Engineer: How does a binder grip a site where prolines and other nonpolar side chains lie among charged ones? The target is an EthD domain-containing protein.

Target sequence: MAFSSTVLYPKNKESTFDMEYYLNTHMPLVHEVWGPSGMQGWQVIKYDANVGVPFSVAAILTWKDEASYEAGRSSPRTPEIFADIPKFSNETPLFLSGAMFTSK

Starting minibinder: SERMRRLEREIYRLARRLARENGVDEEEMRREIAIEIKGAKYYALYFPGEREYKKMRDFLVRKAKEIAEEIKERRRQ

This is the structural model for those sequences.
Amino acid sequence: MAFSSTVLYPKNKESTFDMEYYLNTHMPLVHEVWGPSGMQGWQVIKYDANVGVPFSVAAILTWKDEASYEAGRSSPRTPEIFADIPKFSNETPLFLSGAMFTSK
Amino acid sequence: SERMRRLEREIYRLARRLARENGVDEEEMRREIAIEIKGAKYYALYFPGEREYKKMRDFLVRKAKEIAEEIKERRRQ
Repeated sequence: MAFSSTVLYPKNKESTFDMEYYLNTHMPLVHEVWGPSGMQGWQVIKYDANVGVPFSVAAILTWKDEASYEAGRSSPRTPEIFADIPKFSNETPLFLSGAMFTSK
Repeated sequence: SERMRRLEREIYRLARRLARENGVDEEEMRREIAIEIKGAKYYALYFPGEREYKKMRDFLVRKAKEIAEEIKERRRQ
């Protein structure tokens, strides 16, 4: 069963997010570290700037299965991915994970 | 957490020692390692455990050494 992880970056009055760094530096690092563990792809979404929207950016990652996700999170290089976050965002991200029950 | 605060103190102590040993500015070293520590705390938040703590510590130790060398190289020109 495919597995998903999602990173959500909060939106507040003083929130900053460097999309150029994210796409050109951070996501290539993520691919390098987690791709070998079975991370198959991602979607990066910049949400509309509406009042009441609690997040500005999301990354939705798709993994082959839960075992692949556990291998990725267990990588000795995974701390490197998280340590990179302050270089493009001033917010504490929210991290979600779970089985993909269906897709169409 | 108390373990995370202890680790943070350990890494800052290491950074100061490395700065002195490499003849680089201690405050510059501290500022750069602080960024790494901030991000590492996100890792600890979502992946708690003894193995994860060791990976985080090993990463920060390695990173402190890399930062000291990078600053030294920039000054050497």

Analyst: It starts with its second and third helices and a loop against the target. Every structure and change in binding here is computed, not measured. Each design alters the baseline, the best sequence so far.

Engineer: Does alanine in place of the binder's Glu36 improve binding?

Analyst: Yes, predicted binding goes up, making this the baseline. This second-helix position gives up a salt bridge to target Lys87 and just grazes Ala83. Binder Ile35 gains target Pro86, and binder Lys63 no longer sits near the like-charged Lys87, which may outweigh the loss.

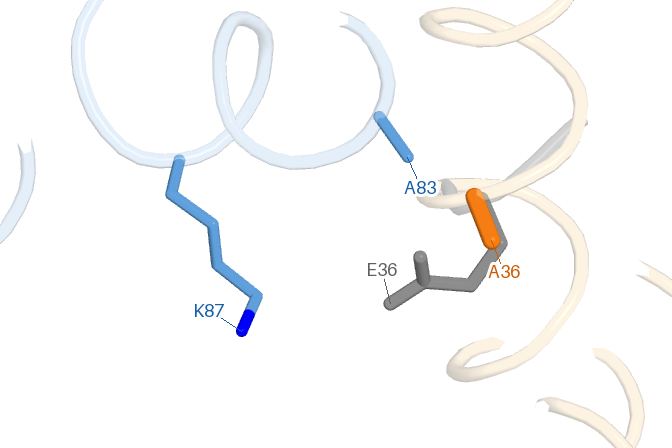
Alanine (orange) in place of Glu36 (gray), with target Ala83 and Lys87 (blue). Dashes in these pictures mark polar contacts in a single prediction; the description keeps to bonds found in a majority of the models.

Engineer: Is methionine in place of Tyr42, in the same helix, tolerated?

Analyst: No, predicted affinity falls. Methionine keeps target Ile85 and Thr92 but loses Pro86 and Pro93, and binder Tyr46 loses its backbone hydrogen bond partner, target Phe95. A flexible chain may support this patch poorly.

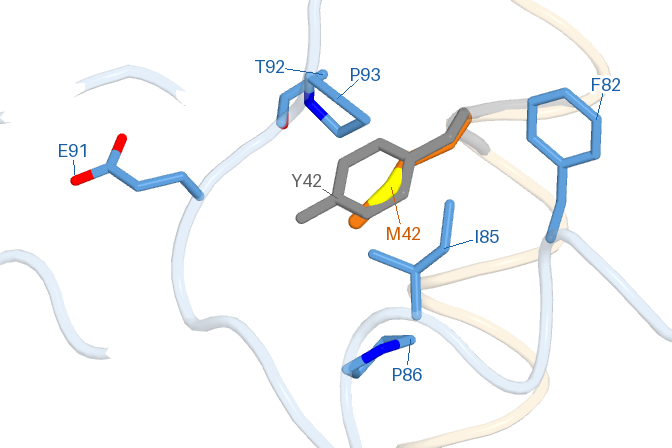
Methionine in place of Tyr42, with target Ile85, Pro86, Thr92 and Pro93.

Engineer: Would glutamine in place of neighboring Tyr43 be a step backward?

Analyst: No, the prediction is more like standing still. Glutamine holds target Pro79 and Phe82 but loses Thr78. Target Arg73 gains a salt bridge to binder Glu52 and a hydrogen bond to the binder's Pro48 backbone, perhaps compensating. Tyrosine stays.

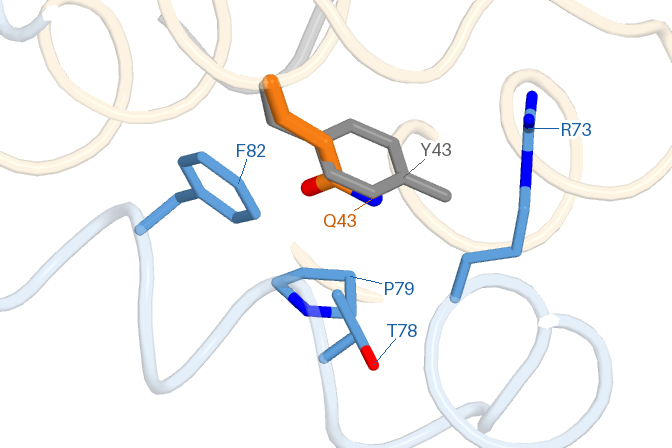
Glutamine in place of Tyr43, with target Arg73, Thr78, Pro79 and Phe82.

Engineer: Does isoleucine in place of Ala40 help?

Analyst: Yes, modelled binding improves, and this becomes the baseline. Alanine, in the second helix, only brushes target Ala83, whereas isoleucine rests against both Ala83 and Pro79. Filling that nonpolar space apparently outweighs some packing lost by the binder's aromatic residues.

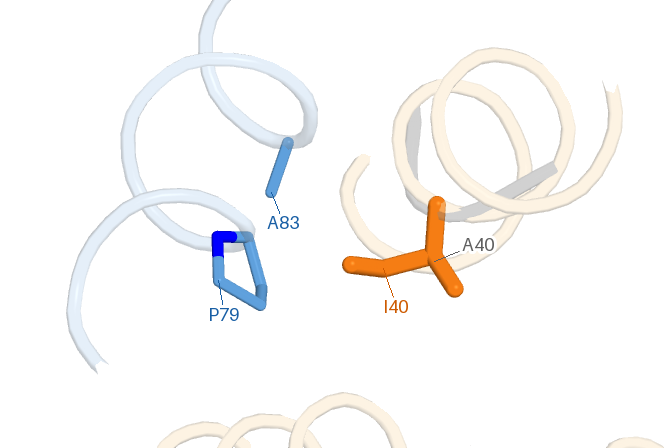
Isoleucine in place of Ala40, with target Pro79 and Ala83.

Engineer: Can that helix take tyrosine in place of Lys38 without losing affinity?

Analyst: No, the predicted loss is large. Either side chain lies against target Pro86, while binder Ile40 loses target Ala83. That alone hardly explains so steep a drop.

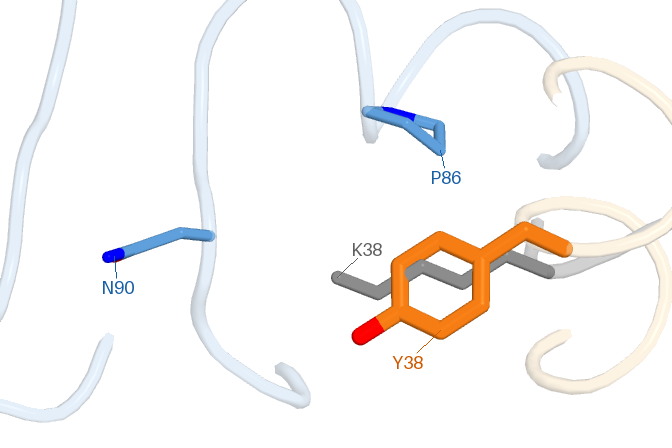
Tyrosine in place of Lys38, with target Pro86 and Asn90.

Engineer: Would tryptophan in place of Tyr43 set the binder back?

Analyst: Yes, computed binding worsens. Tryptophan meets the same target residues, Thr78, Pro79 and Phe82, but binder Phe47 loses target Phe82 and binder Lys55 loses target Pro76. Since the smaller glutamine is tolerated, extra bulk may be displacing the neighbors.

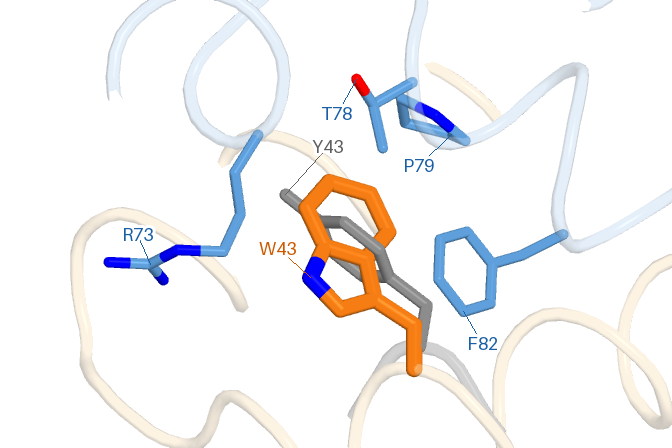
Tryptophan in place of Tyr43, with target Thr78, Pro79 and Phe82.

Engineer: Does valine in place of Tyr42 strengthen binding?

Analyst: No, predicted binding stays about the same, so tyrosine remains. Valine loses target Ile85 and a hydrogen bond to the Glu91 backbone, but gains Phe82 and keeps Thr92 and Pro93. Methionine loses Pro93, so that contact may matter more than having a ring.

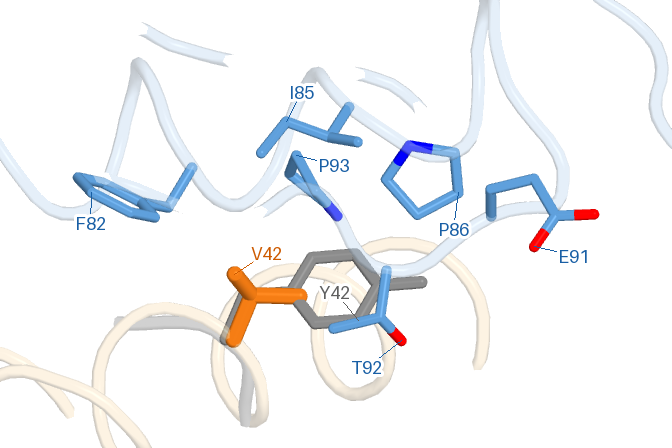
Valine in place of Tyr42, with target Phe82, Ile85, Glu91, Thr92 and Pro93.

Engineer: Is tyrosine in place of Phe47, in the binder's loop, tolerated?

Analyst: Yes, with expected affinity essentially unchanged, though it isn't carried forward. Both rings sit against target Arg73 and Phe82, so the hydroxyl seems to add little. Binder Tyr46 loses target Leu94 at no evident cost.

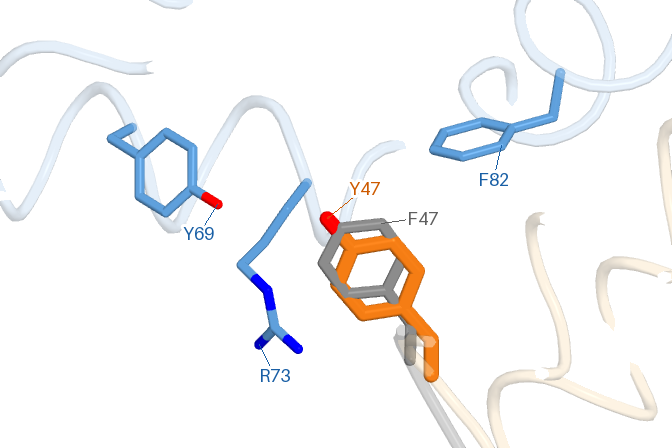
Tyrosine in place of Phe47, with target Tyr69, Arg73 and Phe82.

Engineer: Would leucine in place of Gly39 be a step backward?

Analyst: Yes, predicted binding is far worse. This second-helix glycine lightly touches target Phe82, Ala83 and Pro86. With leucine, no reliable bound arrangement emerges, so its contacts are unknown. There may simply be no room for it.

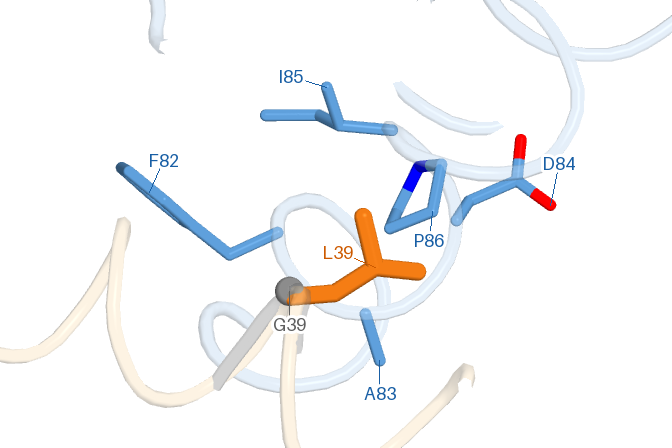
Leucine in place of Gly39, overlaid on the baseline's pose, with target Phe82, Ala83 and Pro86.

Engineer: Does isoleucine in place of Tyr46 make it bind better?

Analyst: No, it is predicted to bind worse. Tyrosine, late in the second helix, hydrogen-bonds to the target backbone at Pro93 and Phe95 and lies against Leu94 and Phe95. Isoleucine contacts Phe82 and Phe95, but its side chain cannot hydrogen-bond, which probably accounts for the loss.

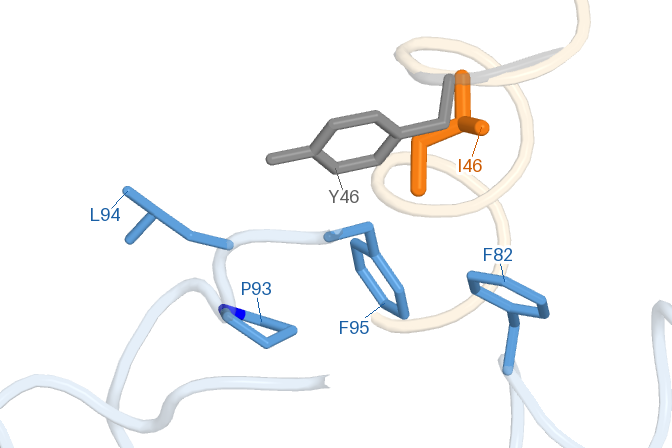
Isoleucine in place of Tyr46, with target Phe82, Pro93, Leu94 and Phe95.

Engineer: Does affinity survive tyrosine in place of Ile40?

Analyst: No, modelled affinity drops sharply. Tyrosine keeps target Pro79 but loses Ala83, while binder Tyr43 and Lys55 lose target Pro79 and Pro76, respectively. A space that suits isoleucine better than alanine looks too small for this ring.

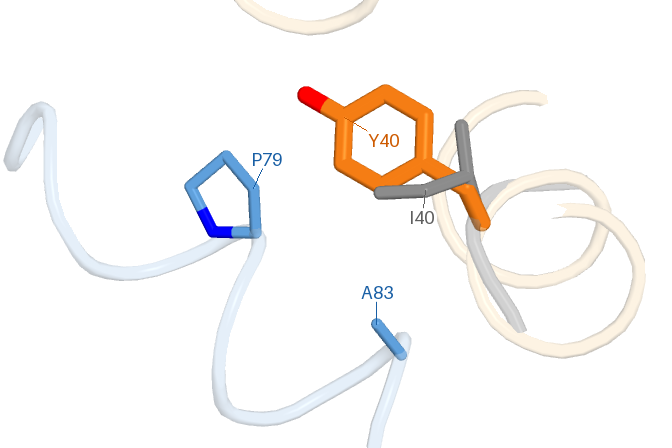
Tyrosine in place of Ile40, with target Pro79 and Ala83.

Engineer: Would lysine in place of Met56, in the third helix, be a setback?

Analyst: Yes, predicted binding weakens. Methionine skims target Pro79, while lysine finds no lasting partner. Binder Lys63 again sits near target Lys87, so additional positive charge may be unwelcome in this helix.

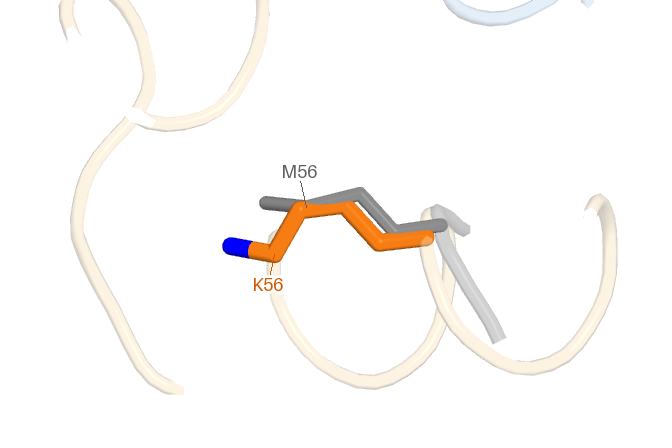
Lysine in place of Met56, with no target residue near enough to draw.

Engineer: Does aspartate in place of neighboring Lys55 improve binding?

Analyst: Yes, computed binding rises, giving a new baseline. Aspartate keeps target Pro76 but loses lysine's hydrogen bond to the Ser74 backbone, and binder Phe47 loses target Phe82. Meanwhile binder Glu52 forms a salt bridge with target Arg73. A more negative helix may suit that arginine, though the same bridge brings no net gain in the Gln43 design.

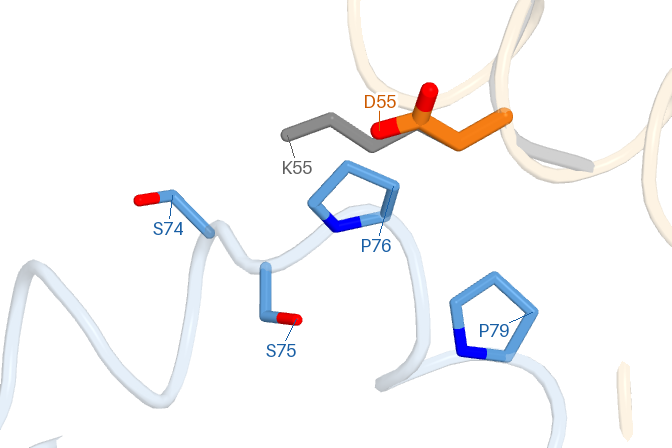
Aspartate in place of Lys55, with target Ser74, Ser75, Pro76 and Pro79.

Engineer: Is aspartate in place of Tyr42 tolerated?

Analyst: No, affinity is predicted to fall. Aspartate touches and hydrogen-bonds to target Thr92 but gives up Ile85 and Pro93. As with methionine and valine, the outcome seems to follow nonpolar contact with Pro93.

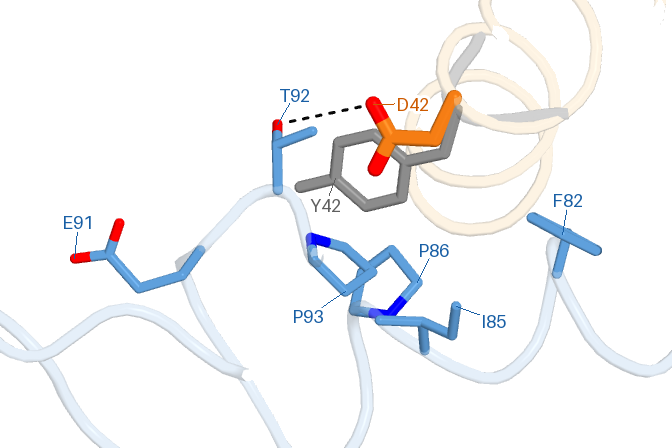
Aspartate in place of Tyr42, with target Ile85, Thr92 and Pro93.

Engineer: Would glutamine in place of Ile35, in the second helix, lose ground?

Analyst: No, predicted binding holds level, and isoleucine stays. Both reach target Pro86 and Lys87, suggesting that a polar side chain serves here too. Binder Tyr43 adds a hydrogen bond to the target's Arg73 backbone without clear benefit.

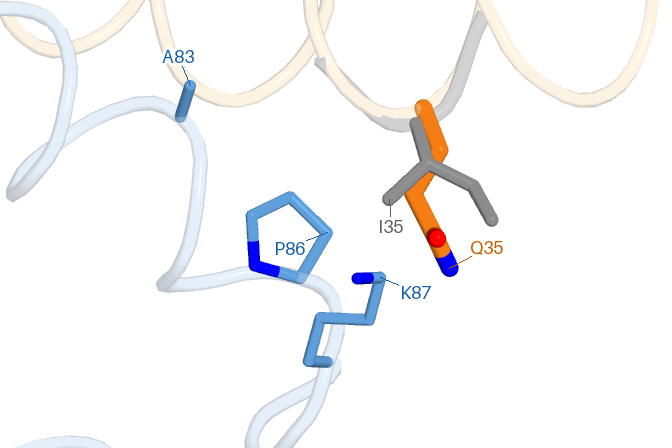
Glutamine in place of Ile35, with target Pro86 and Lys87.

Engineer: Does alanine in place of Met56 help?

Analyst: No, expected binding is about the same, so methionine remains. Both only graze target Pro79, and binder Phe47 regains target Phe82. Lysine's penalty here therefore probably reflects its charge more than the missing methionine.

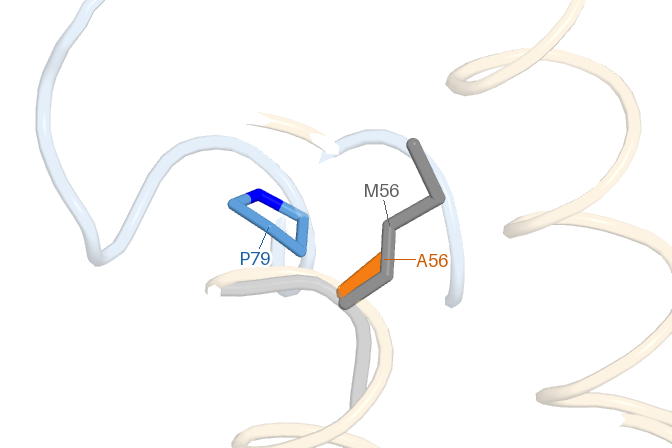
Alanine in place of Met56, with target Pro79.

Engineer: Can the third helix accept tyrosine in place of Phe59?

Analyst: Yes, modelled affinity is about unchanged, and the baseline stands. Either ring covers target Pro79, Glu80 and Ala83. The hydrogen bond from binder Tyr43 to the target's Arg73 backbone appears here too, again without evident gain.

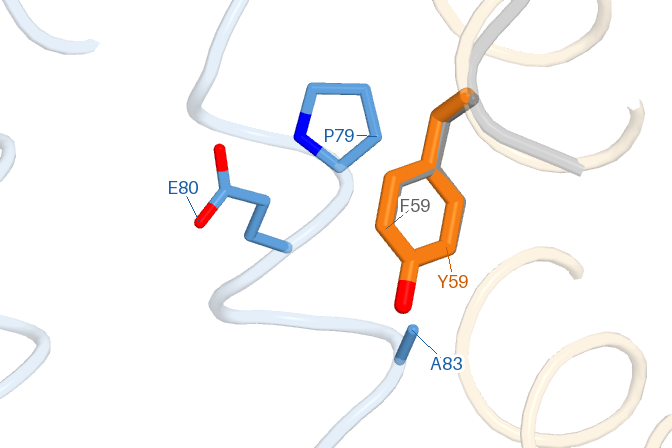
Tyrosine in place of Phe59, with target Pro79, Glu80 and Ala83.

Engineer: Would alanine in place of Gly39 be a step backward?

Analyst: Yes, a large one in predicted binding. Alanine presses on target Ala83 and Pro86, which glycine merely brushes. Despite some gains elsewhere, binder Ile35, Lys38 and Ile40 lose target Lys87, Pro86 and Ala83, respectively. Taken with leucine, this suggests even a methyl group props the helix away.

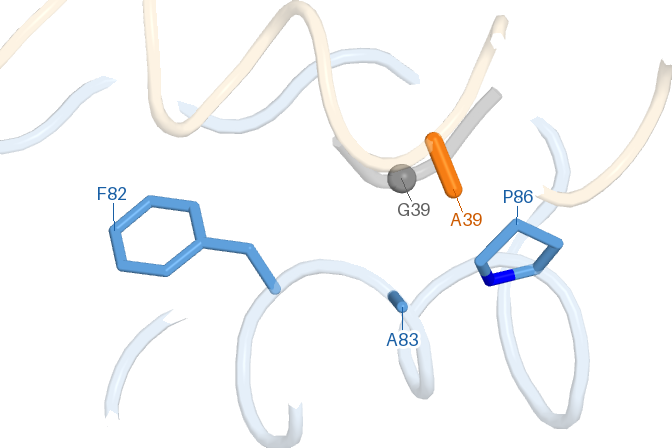
Alanine in place of Gly39, with target Phe82, Ala83 and Pro86.

Engineer: Which design comes out best overall?

Analyst: The one with alanine in place of Glu36, isoleucine in place of Ala40 and aspartate in place of Lys55. It is predicted to bind far better than the start, with a confidently modelled interface.

Final sequence: SERMRRLEREIYRLARRLARENGVDEEEMRREIAIAIKGIKYYALYFPGEREYKDMRDFLVRKAKEIAEEIKERRRQ

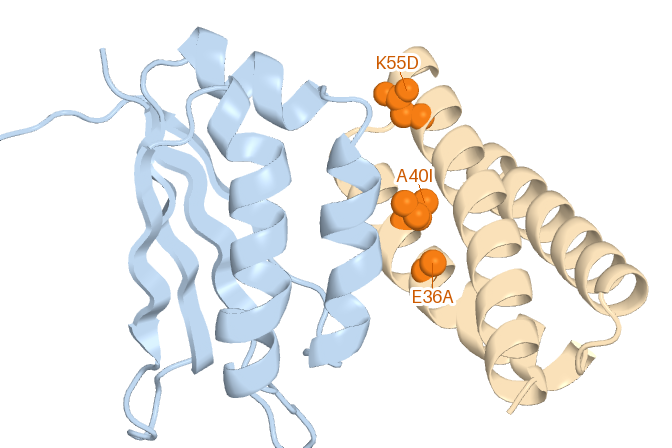
The final complex, with the target pale blue, the binder pale orange, and the substituted Ala36, Ile40 and Asp55 side chains as orange spheres.

Engineer: So what does this target want from a binder?

Analyst: The predictions favor a close, largely nonpolar fit along the binder's second helix: glycine at 39, a medium-sized hydrophobic residue at 40, and alanine over glutamate at 36. Position 42 does best with tyrosine or valine reaching target Pro93, and 46 with tyrosine bonding to the target backbone. Binder Tyr43 and Phe59 cover the area around target Pro79, while binder Phe47 and Glu52 engage target Arg73, with aspartate preferred to lysine at nearby 55.

They allow glutamine at binder positions 35 or 43, tyrosine at 47 or 59, and alanine at 56. They argue against enlarging Gly39, and against tyrosine at 38 or 40, methionine or aspartate at 42, tryptophan at 43, isoleucine at 46 and lysine at 56.